# Antibody recognition of a cupin domain protein from Solirubrobacterales

The antibody covered a surface made mostly of loops on a cupin domain-containing protein from Solirubrobacterales. Acidic side chains and prolines were plentiful there, interspersed with serine, histidine and arginine.

Target sequence: MHQPLSRSVVGPHDGEIITDRPGRTVRILVSGDEAITMTWSRFVEGEHGPDLHVHHEHTDAFYVVRGTMTYIFGTDDARRELTAGAGTVLVAPPDVPHSFWNAGPDEVVFLNIHTPDTNFAHYLRTRRDQIDWDGFDQFPPPPTGNRPGSDAIVVAPGAGEPGPDPATLVRYVGEDLVVTEEPDRLTISIPSSPGPDVVYLLNA

Starting antibody Fv: VH: QVQLQQSGAELMKPGASVKISCKATGYRFTLAAIAWVKQRPGHGLEWIGEIKPRTGKTNYNEKFKGKATFTADTSSNTAYMQLSSLTSEDSAVYYCARGFGNIPRFKYWGQGTTLTVSS VL: DIQMTQTTSSLSASLGDRVTISCRASQDISLYLNWYQQKPDGTVKLLIYYASVLHSGVPSRFSGSGSGTDYSLTISNLEQEDIATYFCQQDFEPPVTFGGGTKLEIK

Folding the sequences together gives this model.
């Protein structure tokens, strides 16, 4: 209960290296917290995340920092494909199928936020270290689309509600995740958990 | 380790009310919904509903609206279910359960609380 | 509401047997099907979720299968501690509903 929170102010050069090769960089920005894991990733043209999958426990959220990413959400008749440019917020709640890749031509940089933590940092470390481990909350999608009443949320660049300050834009509000943006920072809040917000420095 | 500890057995008269508790330890209480489940002797399990502790938001099975009322106290990490206007039909074992986050897929269960309603 | 049916209410088998318990949903539930074990003392544990995913700490002699409306729990190499009642449950849509249970006894 009284474990220190690993939430902090982070920038584009911080974090623990998981992968660092010419086409792909993945770093853990926030870990050691039961409410959140956050990573920073850079993909060149042709790089992709996992095949179409679902999570049963955690919400999988994305912020595109620069470039453009292609996403698939849903299966069969519920399937949609979209492109997400810089400033897009994307949220896949549990049991929403999704996949993503960089169709190019430019590299994409994006943040990935998991809430709650479902051992994502451990999963990434075991992959890096070539340790066989199969406890991460990731599964093949169901034959049908999304669970009824559960859809992906996509917030276009610049979209959201005004915050308490004129410079603040409330980009996403959910039970387990709030994303707010100012010109120089993105703030990630976990309403279900006490402790400081995570701040990502957009222009550092 | 995650544990859900329920209050003890209750013997009640028709027309009374009872409040059953479910104390959560081993995780952050506000990260997951607490569900309540009824089991009558010789019958299956019935989902009564759930409460999300952070917000106090509830979702009741229509069958139990007006019978059951859920509350949660985040300062004591305890969920409560109150059953009102008791009849013999309310005699059952009642479980609290915790899902995968807010998904009603019950990873952890309390030990059960036996309620007997007799005149 | 989605009805879950376990047509076999009780079942007797010998130690070491392979046992299959069936569960049928009144509509396609797209793998959103869980299995629980209730011991005679009332203790309830999750065995299988998402039709076939074995919950952490559950012995590998338990397995789940099925799709659409028809699902099964299989216990291979039956052991004494497997004396219990087994319930299926859908989490596809509220209200979540359970099967009537299958009580397993050892001969």
């Amino acid at each position: 209960m009284h474990q220190p929170l690993s939430r902090s102010v982070v920038g584009p050069h911080d974090g623990e290296i998981i992968t660092d090769r010419p086409g792909r960089t993945v770093r853990i920005l926030v870990s050691g917290d039961e409410a959140i894991t956050m990573t920073w990733s850079r993909f060149v043209e042709g790089e992709h995340g996992p095949d179409l999958h679902v999570h049963h426990e955690h919400t999988d959220a994305f912020y595109v920092v620069r470039g453009t990413m292609t996403y698939i959400f849903g299966t069969d008749d519920a399937r949609r494909e979209l492109t997400a440019g810089a400033g897009t917020v994307l949220v896949a709640p549990p049991d929403v199928p999704h996949s993503f890749w960089n169709a190019g031509p430019d590299e994409v940089v994006f943040l990935n936020i998991h809430t709650p933590d479902t051992n994502f940092a451990h999963y990434l470390r075991t992959r890096r270290d070539q340790i066989d481990w199969d406890g991460f909350d990731q599964f093949p999608p169901p034959p049908t689309g999304n669970r009824p009443g559960s859809d992906a949320i996509v917030v276009a660049p610049g979209a959201g509600e005004p915050g308490p300050d004129p410079a603040t834009l409330v980009r996403y509000v959910g039970e387990d995740l709030v994303v707010t943006e100012e010109p120089d920072r993105l703030t990630i809040s976990i309403p279900s958990s006490p402790g400081p917000d995570v701040v990502y420095l957009l222009n550092a | 380790q995650v544990q859900l500890q329920q209050s003890g057995a209750e013997l009640m008269k028709p027309g009374a009310s009872v409040k059953i508790s479910c104390k959560a330890t081993g995780y952050r209480f506000t990260l997951a919904a607490i569900a309540w489940v009824k089991q009558r002797p010789g019958h299956g399990l019935e989902w009564i509903g759930e409460i999300k502790p952070r917000t106090g938001k509830t979702n009741y099975n229509e069958k139990f609206k007006g019978k059951a009322t859920f509350t949660a106290d985040t300062s004591s990490n305890t969920a409560y279910m109150q059953l009102s206007s008791l009849t013999s039909e309310d005699s059952a074992v009642y479980y609290c359960a915790r899902g995968f986050g807010n998904i009603p897929r019950f990873k952890y269960w309390g030990q059960g609380t036996t309620l007997t309603v007799s005149s | 509401d989605i009805q879950m049916t376990q047509t076999t209410s009780s079942l007797s088998a010998s130690l070491g047997d392979r046992v299959t318990i069936s569960c049928r949903a009144s509509q396609d539930i797209s793998l959103y099907l869980n299995w629980y074990q209730q011991k005679p003392d009332g203790t309830v544990k999750l065995l299988i979720y998402y039709a076939s995913v074995l919950h952490s700490g559950v012995p590998s002699r338990f397995s789940g299968s099925g799709s659409g409306t028809d699902y099964s729990l299989t216990i291979s190499n039956l052991e004494q501690e497997d004396i219990a009642t087994y319930f299926c449950q859908q989490d596809f849509e509220p209200p979540v509903t359970f099967g009537g249970g299958t009580k397993l006894e050892i001969k």

Antibody residues are marked HC (heavy chain) or LC (light chain) and numbered sequentially along each chain; unmarked residues belong to the target. Each design was built on the best so far, called the template, and compared with it. All structures were computed rather than measured, so every effect on binding is a prediction.

## LC Tyr32 to Glu

Replacing LC Tyr32 with Glu in CDR-L1 sharply decreased predicted affinity. The tyrosine had rested against Asp95, Pro142 and Arg147, whereas the new design could not be placed reliably. A carboxylate might have paired with Arg147, but repulsion from Asp95 may have outweighed that. The template was kept.

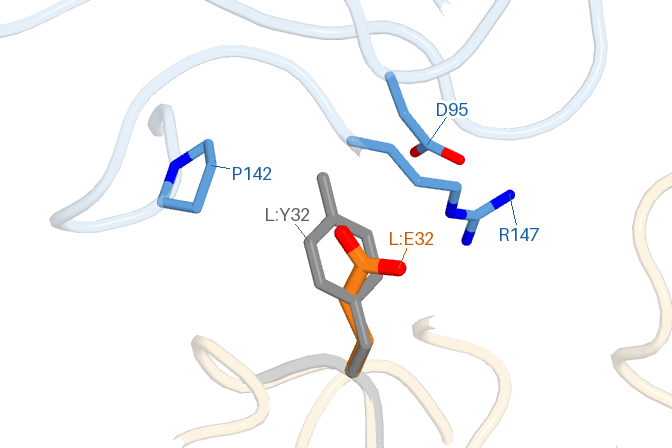
LC Tyr32 to Glu, overlaid on the template's pose near Asp95, Pro142 and Arg147, with the old side chain gray, the new one orange and target residues blue. Only one of the repeated predictions is pictured each time, with dashes for its possible hydrogen bonds; a bond that most other predictions lack is treated as absent in the text.

## HC Arg54 to Tyr

The replacement of HC Arg54 with Tyr in CDR-H2 was predicted to boost binding. Tyrosine preserved the arginine's packing against Pro191 and Ser192, and also lay against Glu175 and hydrogen-bonded to it. A ring tipped with a hydroxyl probably suited this partly polar patch. Elsewhere, HC Leu31 reached Ala35 and LC Tyr32 left Pro142. This design became the template.

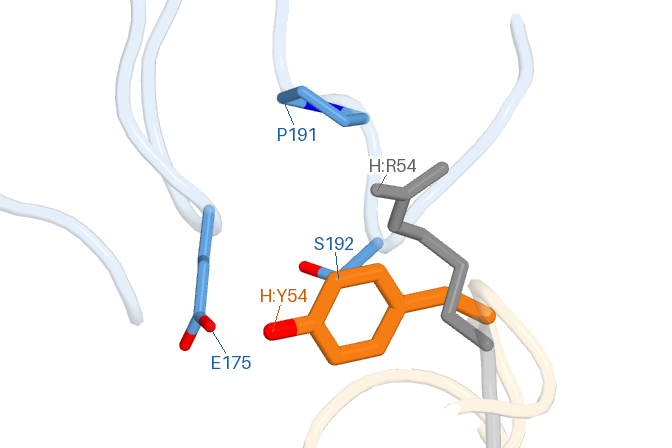
HC Arg54 to Tyr, with Glu175, Pro191 and Ser192.

## HC Leu31 to Lys, HC Asn102 to Gln, LC Tyr49 to Phe

With HC Leu31 changed to Lys (CDR-H1), HC Asn102 to Gln (CDR-H3) and LC Tyr49 to Phe (framework), the design was predicted to bind far more weakly. No dependable pose emerged. In the template, the leucine had met Glu34, Ala35 and Ser192, the asparagine had grazed Glu175, and the tyrosine had leaned on His56 and Phe139. The loss could not be assigned to one replacement, and all were discarded.

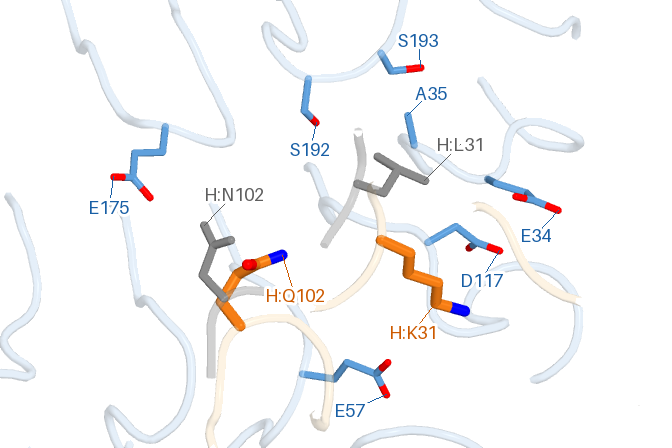
HC Leu31 to Lys and HC Asn102 to Gln, with Glu34, Ala35, Glu175 and Ser192.

## HC Gly101 to Lys, HC Asn102 to Arg, LC Phe92 to Leu

Changing HC Gly101 to Lys and HC Asn102 to Arg in CDR-H3, along with LC Phe92 to Leu in CDR-L3, increased predicted affinity. The glycine and asparagine had only brushed Glu57 and Glu175, respectively. Lysine packed against Pro116 and hydrogen-bonded to Thr115, Ser192 and the Asp176 backbone, while arginine lay on Pro94 and formed a salt bridge with Asp176. Leucine retained the phenylalanine's contact with Pro148.

Nearby, HC Phe100 reached His56 and HC Arg105 paired with Asp95, although HC Arg98 lost its salt bridge to Glu57. Long cationic side chains plausibly suited this acidic, proline-lined region, but no replacement was tested alone. All three entered the template.

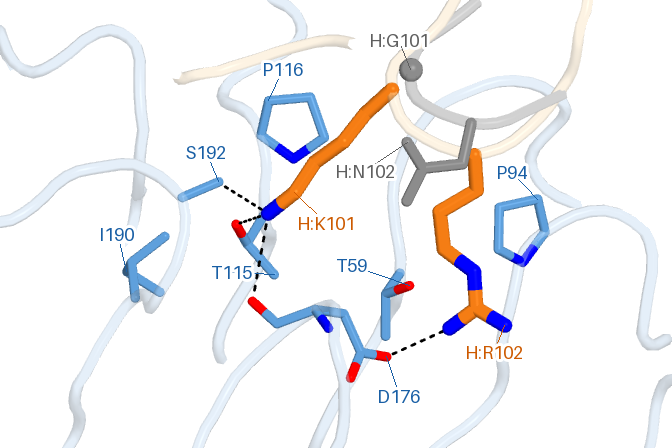
HC Gly101 to Lys and HC Asn102 to Arg, with Pro94, Thr115, Pro116, Asp176 and Ser192.

## HC Ile103 to Val, LC Ser30 to Gly, LC Leu31 to Gly

For HC Ile103 to Val in CDR-H3, combined with LC Ser30 and LC Leu31 to Gly in CDR-L1, the predicted effect was negative. Valine only skimmed Pro94 and Arg147, where isoleucine had packed. The glycines largely gave up the serine's contact with Thr144 and lost the leucine's with Pro143. Shortening all three side chains probably loosened the fit, and the template stood.

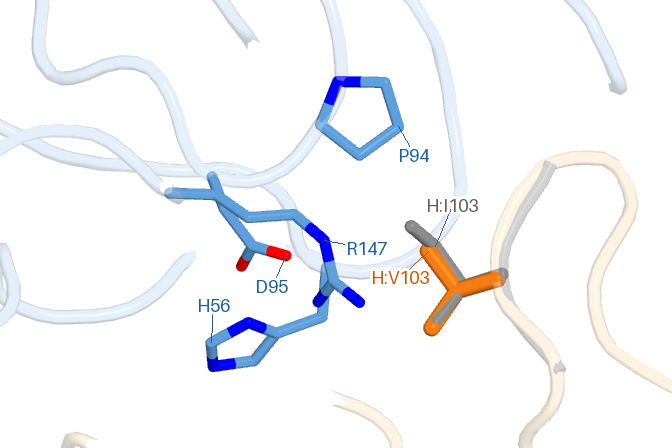
HC Ile103 to Val, with His56, Pro94, Asp95 and Arg147.

## LC Tyr49 to Phe

On its own, the framework replacement of LC Tyr49 with Phe left predicted affinity essentially unchanged. Either ring packed against His56, so the hydroxyl seemed dispensable, although HC Ile103 slipped from Pro94. This suggested that the HC replacements had caused the loss in the earlier design containing LC Phe49. Tyrosine was retained.

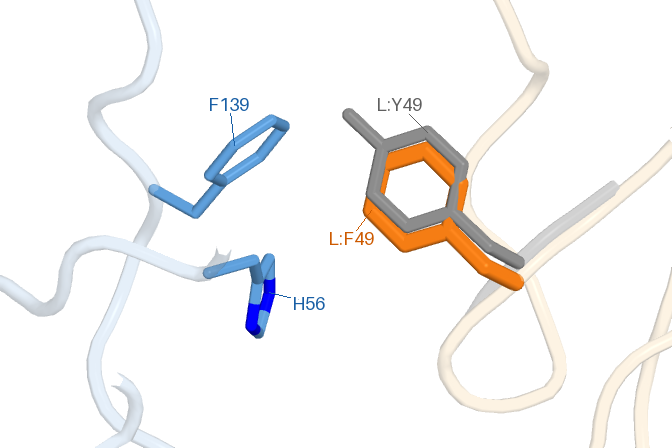
LC Tyr49 to Phe, with His56 and Phe139.

## HC Lys101 to Leu, HC Arg102 to Phe, HC Ile103 to Thr

Replacing HC Lys101 with Leu, HC Arg102 with Phe and HC Ile103 with Thr in CDR-H3 was predicted to diminish binding. Leucine still met Pro116, and phenylalanine lay against Pro94, Pro116 and Asp176, but the lysine's hydrogen bonds and the arginine's salt bridge vanished. Threonine lacked the isoleucine's packing on Pro94 and Arg147. Nonpolar contact apparently could not make up for these combined losses, and the design was set aside.

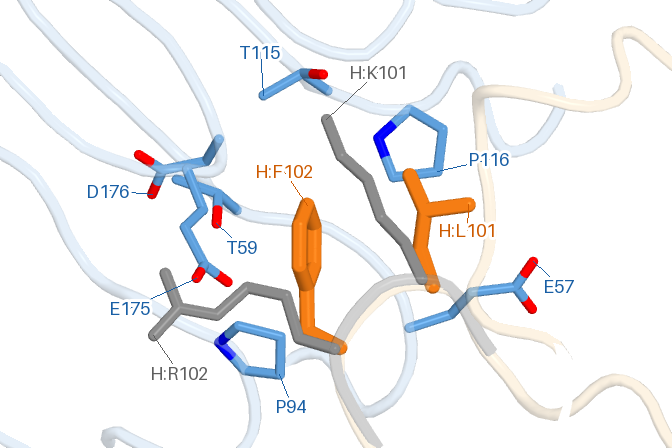
HC Lys101 to Leu and HC Arg102 to Phe, with Pro94, Thr115, Pro116 and Asp176.

## LC Tyr32 to Trp

Exchanging LC Tyr32 for Trp in CDR-L1 produced a large decrease in predicted affinity. Tryptophan touched Asp95 and Arg147 just as tyrosine had. Elsewhere, HC Tyr54 gained contacts with Pro191 and Pro194, but HC Arg28 lost its salt bridge to Glu34, HC Phe100 left His56, and HC Lys101 lost its bond to Thr115. The larger ring may have shifted the whole antibody. The template was unchanged.

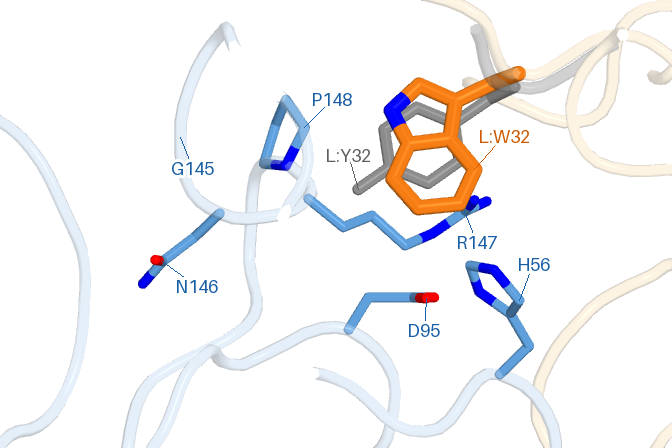
LC Tyr32 to Trp, with Asp95, Arg147 and Pro148.

## HC Arg28 to Lys, HC Thr30 to Arg, HC Tyr54 to Met

Together, HC Arg28 to Lys and HC Thr30 to Arg in CDR-H1 and HC Tyr54 to Met in CDR-H2 had a strongly negative predicted effect. The model found no trustworthy pose. In the template, HC Arg28 had engaged Asp33, Glu34 and Ser193, HC Thr30 had hydrogen-bonded to the Ser192 backbone, and HC Tyr54 had contacted Glu175, Pro191 and Ser192. Altering so much around one target loop may have dislodged it. None of the replacements was kept.

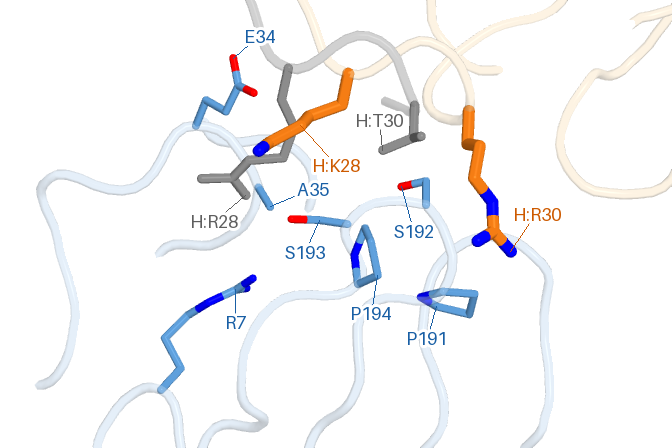
HC Arg28 to Lys and HC Thr30 to Arg, with Glu34, Ser192 and Ser193.

## LC Leu31 to Pro

When LC Leu31 in CDR-L1 became Pro, the design was predicted to bind much more weakly. Proline met Pro142, whereas leucine had met Pro143. LC Ser30 also left Thr144, and HC Arg105 lost its hydrogen bond to the His56 backbone. Proline's restricted backbone may have reshaped the loop, so leucine stayed in a template that fared better with it.

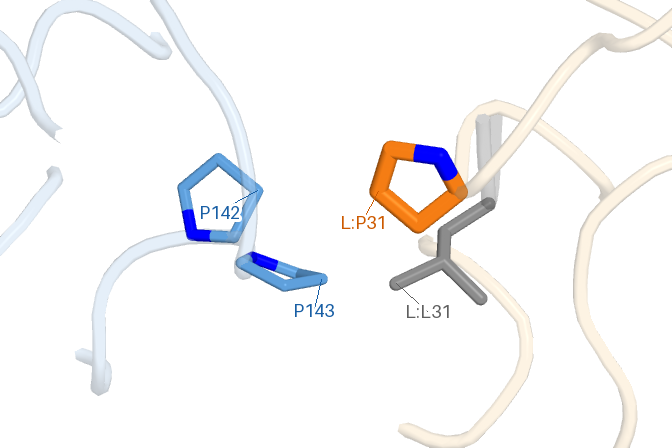
LC Leu31 to Pro, with Pro142 and Pro143.

## LC Tyr32 to Gly

Replacing LC Tyr32 with Gly in CDR-L1 increased predicted affinity. Glycine gave up the ring's packing on Asp95 and Arg147 and made no lasting contact itself. However, LC Tyr50 reached Asp95, the LC Leu92 backbone hydrogen-bonded to Arg147, and LC Ser30 moved from Thr144 to Pro148, while LC Leu31 left Pro143. Removing the side chain probably let its neighbors settle against the target, which neither charged Glu nor bulky Trp would have allowed. This design became the template.

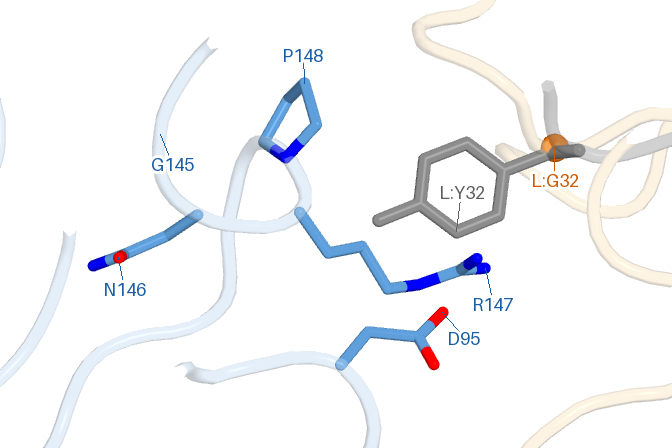
LC Tyr32 to Gly, with Asp95, Arg147 and Pro148.

## LC Tyr50 to Ile

The change of LC Tyr50 to Ile in CDR-L2 was predicted to diminish binding greatly. Tyrosine had spanned His56 and Asp95, but isoleucine reached only His56. The LC Leu92 backbone bond to Arg147 also disappeared, as did the packing of HC Arg28 on Ser193. The shorter, branched side chain seemed unable to fill the ring's place, and tyrosine was kept.

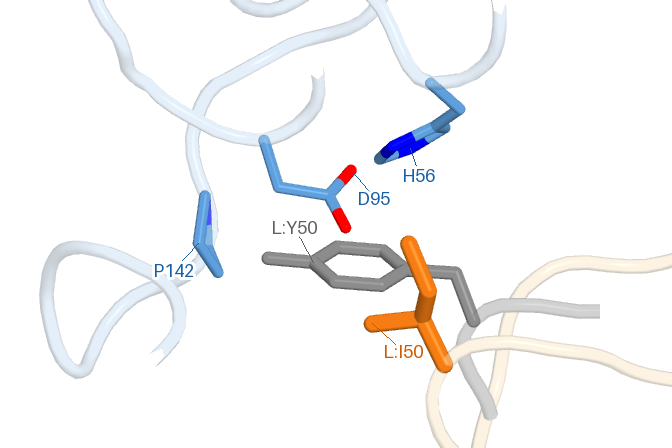
LC Tyr50 to Ile, with His56, Asp95 and Pro142.

## HC Lys52 to Arg, HC Arg102 to Ser, LC Val53 to Ile

Predicted affinity, with HC Lys52 changed to Arg (CDR-H2), HC Arg102 to Ser (CDR-H3) and LC Val53 to Ile (CDR-L2), decreased steeply. The pose became uncertain. The lysine had paired with Glu175, the valine had touched Phe139, and HC Arg102 had engaged Thr59, Pro94 and Asp176. Serine's lack of reach and charge was a plausible cause, though the other replacements may have contributed. The template remained.

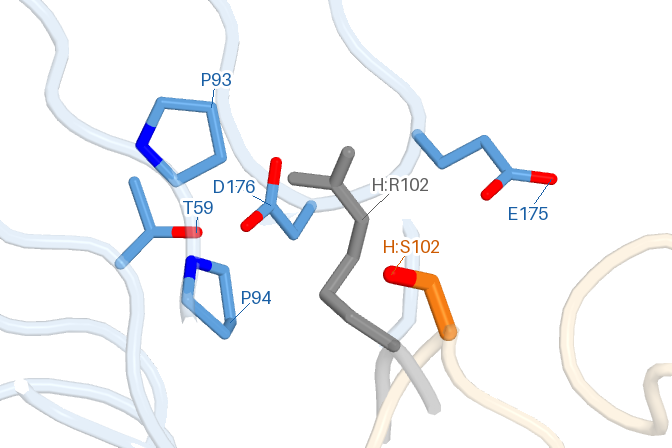
HC Arg102 to Ser, with Thr59, Pro94 and Asp176.

## HC Arg28 to Ser

Replacing HC Arg28 with Ser in CDR-H1 had a roughly neutral predicted effect. Serine kept the backbone hydrogen bond to Glu34 and packed against that residue, but lost the arginine's salt bridge to Asp33 and its contacts with Ser193. Relief of repulsion from Arg7 may have balanced these losses. Arginine was retained.

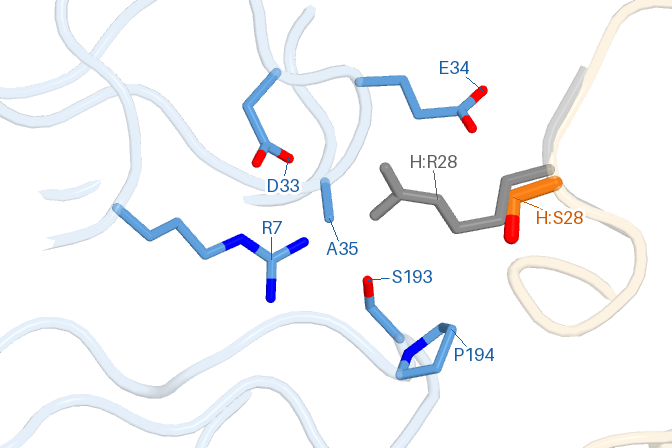
HC Arg28 to Ser, with Arg7, Asp33, Glu34 and Ser193.

## What the predictions favored

The best design carried HC Tyr54, HC Lys101, HC Arg102, LC Gly32 and LC Leu92. It had a confidently modeled interface and was predicted to bind far more tightly than the starting antibody.

Final sequence: VH: QVQLQQSGAELMKPGASVKISCKATGYRFTLAAIAWVKQRPGHGLEWIGEIKPYTGKTNYNEKFKGKATFTADTSSNTAYMQLSSLTSEDSAVYYCARGFKRIPRFKYWGQGTTLTVSS VL: DIQMTQTTSSLSASLGDRVTISCRASQDISLGLNWYQQKPDGTVKLLIYYASVLHSGVPSRFSGSGSGTDYSLTISNLEQEDIATYFCQQDLEPPVTFGGGTKLEIK

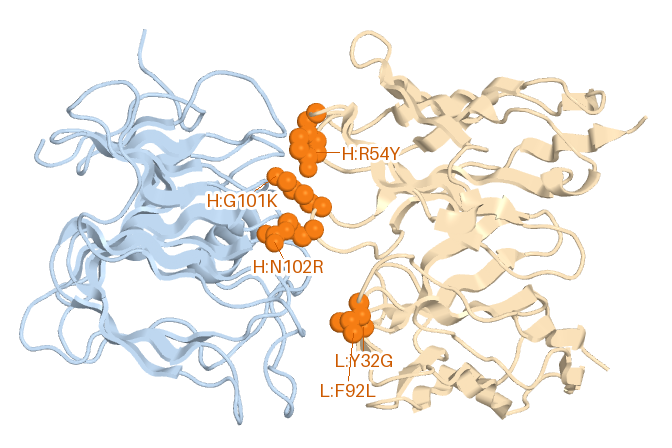
The whole final complex, with the target pale blue, the antibody pale orange and side chains that differ from the start as orange spheres.

The predictions favored cationic HC side chains facing the target's acids: HC Lys52 at Glu175, HC Arg102 at Asp176, HC Arg105 at Asp95 and HC Lys107 at Glu57. Of these, only HC 52 and 102 were varied, always alongside other replacements. The same caution applied to HC Lys101, which reached Pro116 and Ser192, and to HC Ile103 against Arg147.

Tyrosine was preferred at LC 50, spanning His56 and Asp95, and at HC 54, against Ser192, although its bond to Glu175 was absent from the final model. Around Arg147, the predictions favored glycine at LC 32, with LC Asp91 supplying a salt bridge and the LC Leu92 backbone a hydrogen bond. HC 28 tolerated serine, and LC 49 phenylalanine.

The replacements to avoid, on these predictions, were Glu or Trp at LC 32, Pro at LC 31, Ile at LC 50, and combinations that stripped charge or length from HC 101 to 103.